Client: The target is poly(3-hydroxyalkanoate) depolymerase from Bacillales, possibly a single domain of it: MNRQEITAVIIKNLYEIVPELEGRELRPEDRLSDLGLNSIDRADLISMVMEDLSLLQNQRSQFVGMSSIGELADGFLGKL

The starting design is an 80-residue minibinder: SEEDKRLIREAIKRAKEVREEIMGMSKPEEIKKKIEEFLSYLEKVREEVSPEYRKDVEFVKEFSIEEFLKVLEEVIAELQ

How does it sit?

Consultant: Every structure and binding effect here is computed, not measured. On the binder's first helix, Ala15, Lys16 and Arg19 surround target Ile40, and Lys16 forms a salt bridge with target Asp44. On its third helix, Phe59 and Phe63 cover target Ala43 and Ile46, Asp56 pairs with target Arg60, and Glu66, Glu67 and Lys70 hydrogen-bond to target Ser39. Each round edits the reference, meaning the best binder so far.

Client: What does K27S/E52S do?

Consultant: Binder Lys27, in a loop, has no lasting target contact, and Glu52 grazes target Asn58. The ranking is essentially unchanged, so the reference stays. The serines are similarly peripheral, which may explain the tolerance.

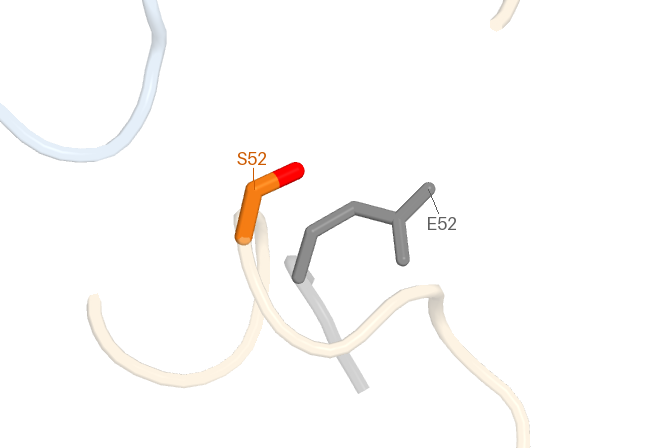
E52S, with the old side chain gray and the new orange; target residues, blue in close-ups, are too distant to appear. The close-ups each come from a single predicted structure, whose polar contacts are dashed; the text goes by what most predictions agree on, which may be fewer bonds.

Client: And K16H/E67R?

Consultant: Binder Lys16 pairs with target Asp44, while Glu67 bonds to target Ser39, including its backbone. The variant ranks far worse, with no reliable pose. Histidine is mostly uncharged and arginine cannot replace glutamate as a hydrogen-bond acceptor, so both links probably suffer.

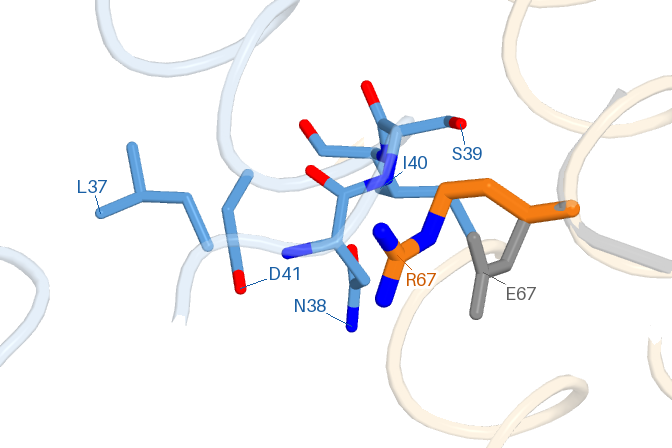
E67R overlaid on the reference pose, near target Asn38, Ser39 and Ile40.

Client: What about F59Y/S64D?

Consultant: Binder Phe59 lies against target Ala43, Ile46, Arg60 and Ser61; binder Ser64 brushes target Ile40. The modelled interaction gets much weaker and the placement uncertain. Adding a hydroxyl and a charge beside nonpolar surface may be costly.

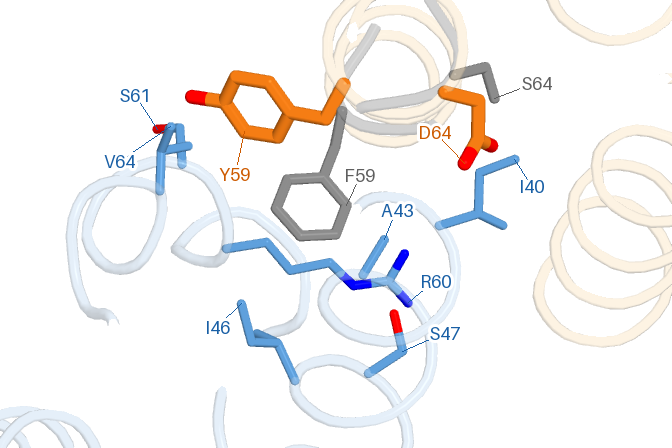
F59Y/S64D overlaid on the reference pose, near target Ile40, Ala43 and Ile46.

Client: How does K16Y/F59E fare?

Consultant: These replace the binder's partner for target Asp44 and a ring covering target Ile46. The pair comes out behind in the prediction. No dependable pose emerges, but a lost salt bridge or a buried charge could be responsible.

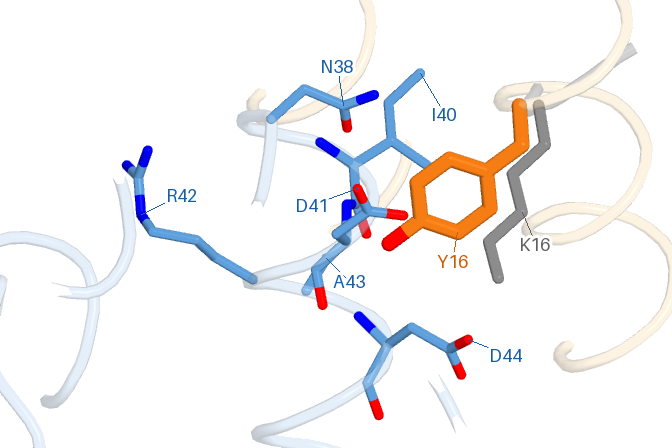
K16Y overlaid on the reference pose, near target Ile40 and Asp44.

Client: And D56L/F68M?

Consultant: Binder Asp56 contacts target Gln57 and Arg60, and binder Phe68 rests on target Ile40. This is expected to reduce affinity sharply. The new contacts are unresolved, though leucine's inability to pair with arginine is a plausible cause.

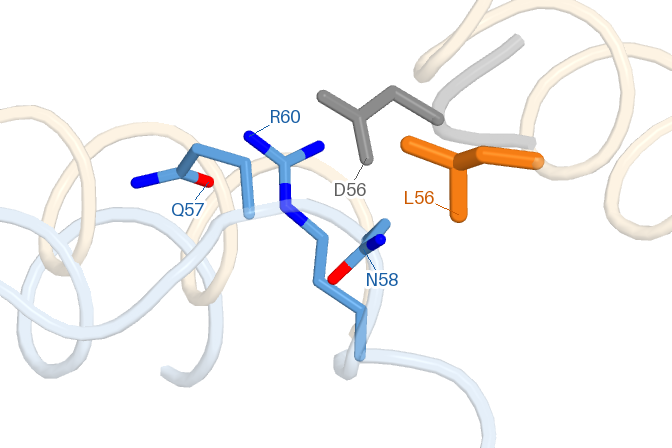
D56L overlaid on the reference pose, near target Gln57, Asn58 and Arg60.

Client: What happens with A15I/F59I?

Consultant: Binder Ala15 meets target Ile40, and binder Phe59 covers the patch around target Ala43. The design ranks much worse and cannot be placed reliably. Both swaps stay hydrophobic, suggesting that shape matters: branched isoleucine might crowd one site or underfill the other.

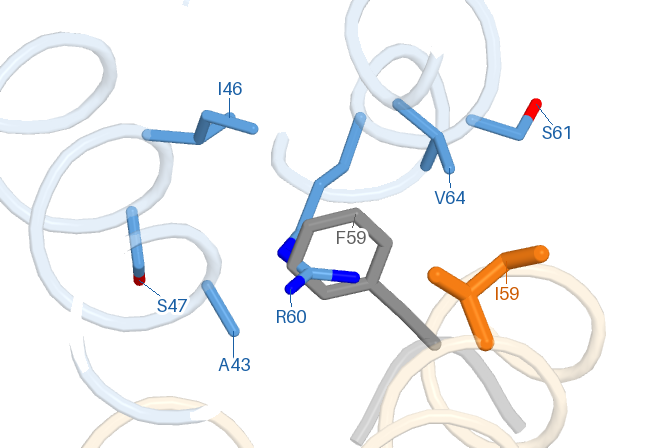
F59I beside target Ala43, Ile46 and Arg60.

Client: How about R19Y/E52D/K55F/F63L?

Consultant: Binder Arg19 touches target Asn38 and Ile40, binder Glu52 and Lys55 skim target Asn58, and binder Phe63 spans target Ser39, Arg42, Ala43, Ile46 and Val64. The modelled interaction gets weaker, without a clear pose. Losing that broad ring may matter, but no swap is isolated.

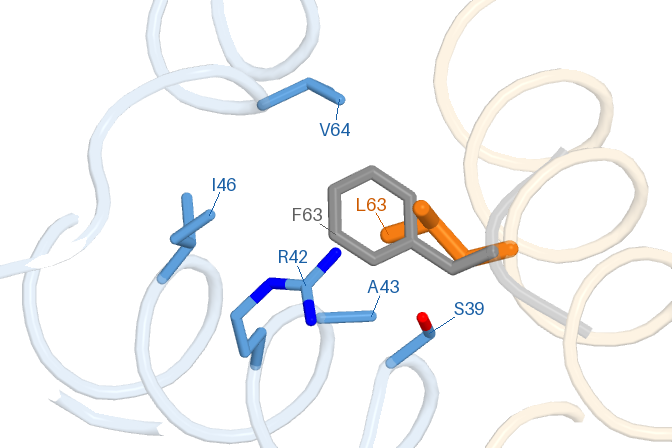
F63L beside target Arg42, Ala43 and Ile46.

Client: And F63E/F68L?

Consultant: These binder rings cover target Ala43 and Ile40, respectively. The variant falls far behind in the prediction, its position unsettled. Glutamate probably suits the largely nonpolar patch poorly, even with target Arg42 nearby.

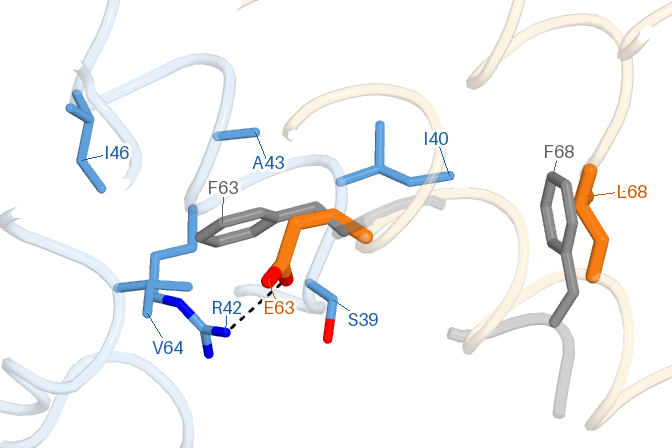
F63E/F68L beside target Ile40, Arg42 and Ile46.

Client: What does R19V/K55L give?

Consultant: Binder Arg19 lies along target Asn38 and Ile40, while binder Lys55 just reaches target Asn58. It ranks far worse. There is no trustworthy pose to inspect, but valine may be too short to replace arginine's packing.

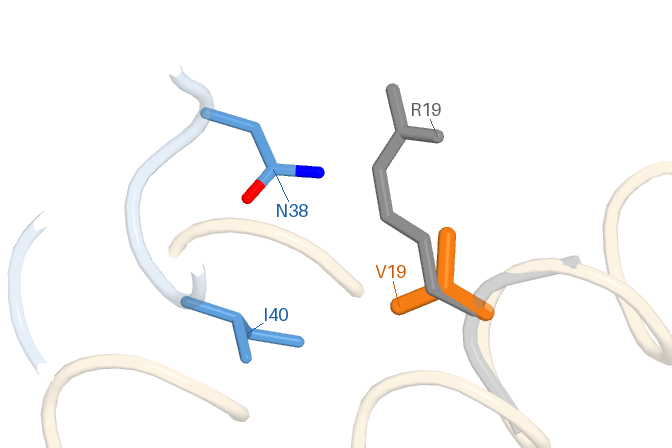
R19V beside target Asn38 and Ile40.

Client: And Y53W/E62H?

Consultant: On the binder's third helix, Tyr53 makes no persistent contact and Glu62 grazes target Val64. This comes out ahead in the prediction and becomes the reference. Binder Trp53 now rests against target Gln57, and binder His62 against target Val64. The rings seem to widen the interface, though their shares cannot be separated.

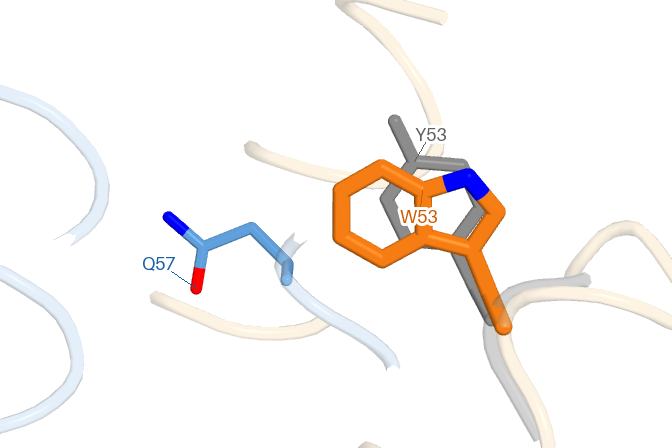
Y53W beside target Gln57.

Client: What about K5N/S40G/E52S/S64A?

Consultant: Binder Lys5 and Ser40, on the first and second helices, lack stable contacts; Glu52 and Ser64 brush target Asn58 and Ile40, respectively. The set is expected to enhance affinity greatly and is carried forward. Binder Asn5 touches target Gln57 and hydrogen-bonds to target Arg60, which binder Ile8 now meets too. Binder Ser52 makes a backbone hydrogen bond to target Asn58, and binder Trp53 and Asp56 settle against that residue. Binder Gly40 and Ala64 add no contacts. Replacing a positive charge near arginine with a hydrogen-bond acceptor plausibly helps, but no swap earns sole credit, and E52S made little difference alongside K27S.

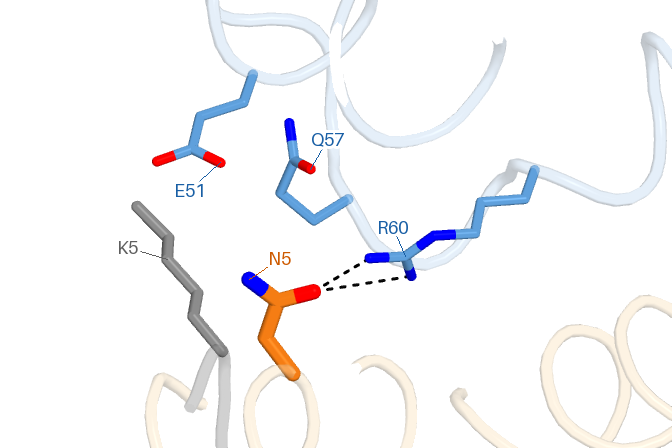
K5N beside target Glu51, Gln57 and Arg60.

Client: How does K13A/K34A compare?

Consultant: Neither binder lysine steadily touches the target. The variant ranks far worse than the new reference. The alanines make no lasting contact either, and binder Asn5 slips off target Gln57, which hardly explains so large a drop.

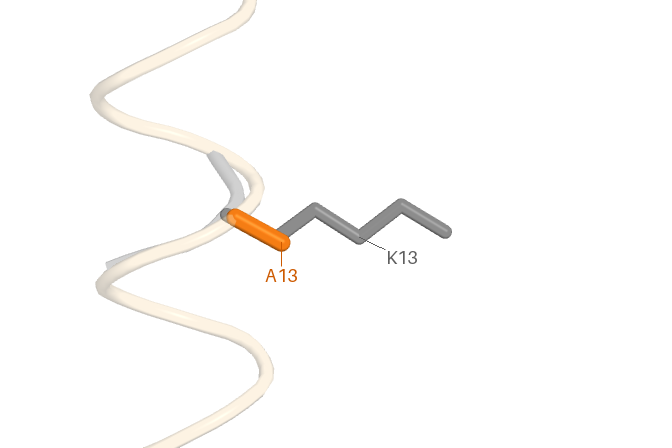
K13A, with no target residue close enough to draw.

Client: And I12K/R19L/F59I/K70M?

Consultant: Binder Ile12 skims the target helix around Asp44. Binder Arg19 meets target Ile40, binder Phe59 covers its patch, now including target Val64, and binder Lys70 bonds to target Ser39. The modelled interaction gets far weaker, leaving the pose undetermined. F59I again accompanies a loss, hinting that the ring matters.

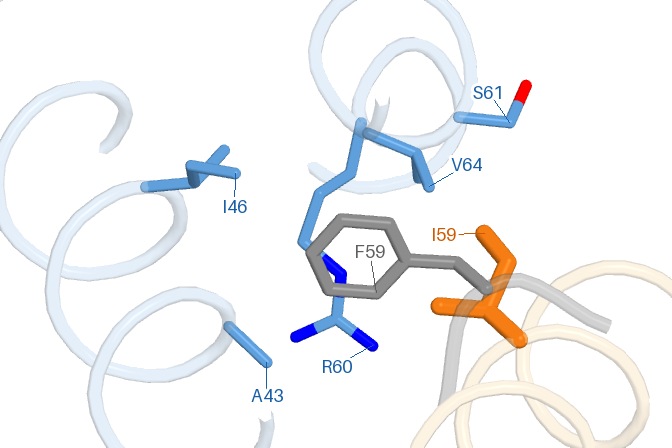
F59I beside target Ala43, Ile46 and Val64.

Client: What comes of R9A/H62F?

Consultant: Binder Arg9 lightly touches target Ser47, Glu51 and Arg60; binder His62 rests on target Val64. Predicted affinity falls steeply. Binder Ala9 has no steady contact, Phe62 keeps the histidine's partner, and Phe63 loses target Ile46. Disturbed central packing or lost attraction to target Glu51 might contribute.

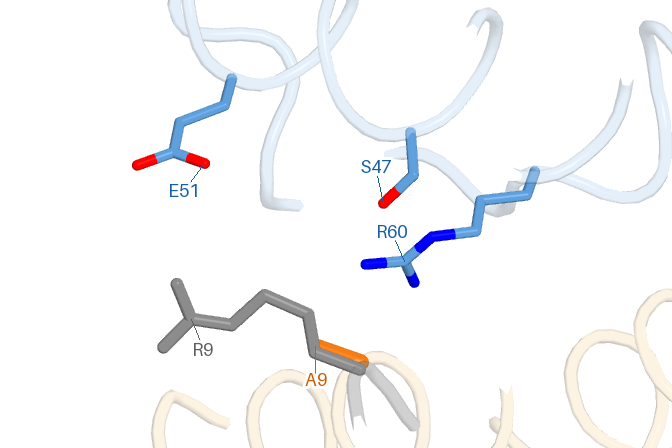
R9A beside target Ser47, Glu51 and Arg60.

Client: And G24K/H62L?

Consultant: Binder Gly24, on the first helix, has no regular partner, while His62 has target Val64. This lands far behind in the prediction. Neither new residue engages the target, and binder Glu67 and Lys70 each lose a hydrogen bond to target Ser39, perhaps because the third helix shifts.

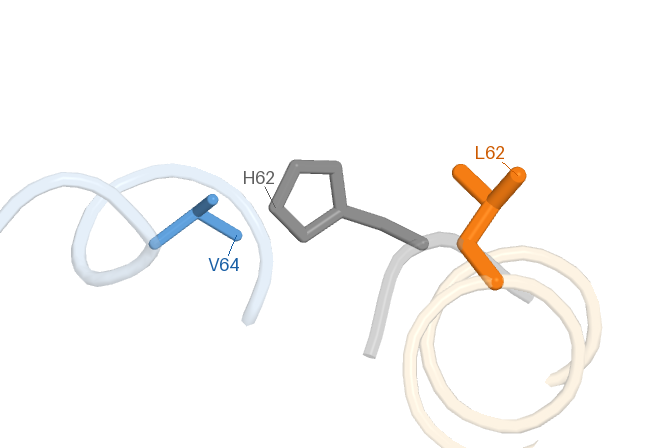
H62L beside target Val64.

Client: What about N5V/W53Y?

Consultant: Both binder residues touch target Gln57; Asn5 also bonds to target Arg60, and Trp53 meets target Asn58. The design ranks much worse. Binder Val5 and Tyr53 keep the packing partners, but the hydrogen bond disappears. That loss, the smaller ring or both could be responsible.

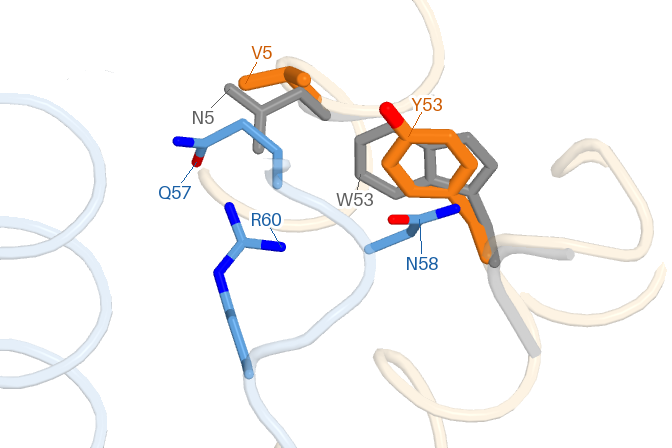
N5V/W53Y beside target Gln57, Asn58 and Arg60.

Client: And R19L/D56Y?

Consultant: Binder Arg19 lies on target Asn38 and Ile40. Binder Asp56 touches target Asn58, bonds to the backbone of target Gln59 and pairs with target Arg60. The swaps are expected to reduce affinity greatly, and no convincing pose results. Bulky, neutral tyrosine probably cannot sustain aspartate's network.

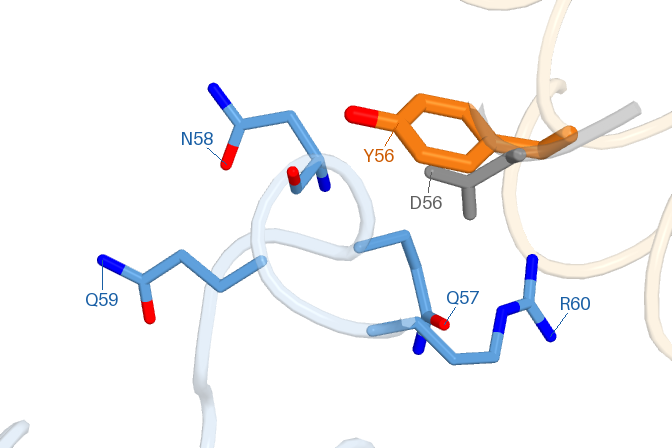
D56Y beside target Asn58, Gln59 and Arg60.

Client: Which design is best overall?

Consultant: The one carrying Y53W/E62H and K5N/S40G/E52S/S64A, which ranks far better than the start and has a confidently predicted interface: SEEDNRLIREAIKRAKEVREEIMGMSKPEEIKKKIEEFLGYLEKVREEVSPSWRKDVEFVKHFAIEEFLKVLEEVIAELQ

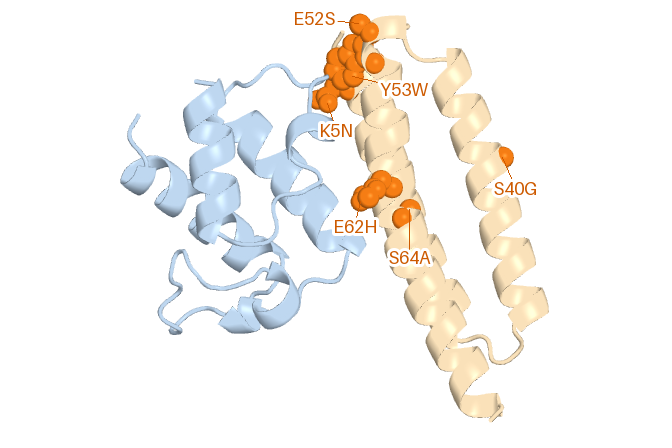
The final complex, with the target pale blue, the binder pale orange and side chains changed from the start as orange spheres.

Client: What does this target want from a binder?

Consultant: The predictions favor a nonpolar centre with matched polar edges. At the centre, binder Phe59 and Phe63 cover target Ala43 and Ile46, while the binder's small Ala15, long Lys16 and Arg19, and aromatic Phe68 enclose target Ile40.

At the edges, they favor acids at binder positions 56 and 66 for target Arg60 and Arg42, a positive charge at binder position 16 for target Asp44, and binder Glu66, Glu67 and Lys70 bonding to target Ser39. Binder Asn5, Ser52 and Trp53 extend the interface over target Gln57 and Asn58, and histidine at binder position 62 covers target Val64.

The predictions disfavor making the central rings polar or aliphatic, removing salt bridges, replacing binder Arg19, and assuming that residues without contacts are free to change. Because every round combines swaps, each single-position preference remains an inference.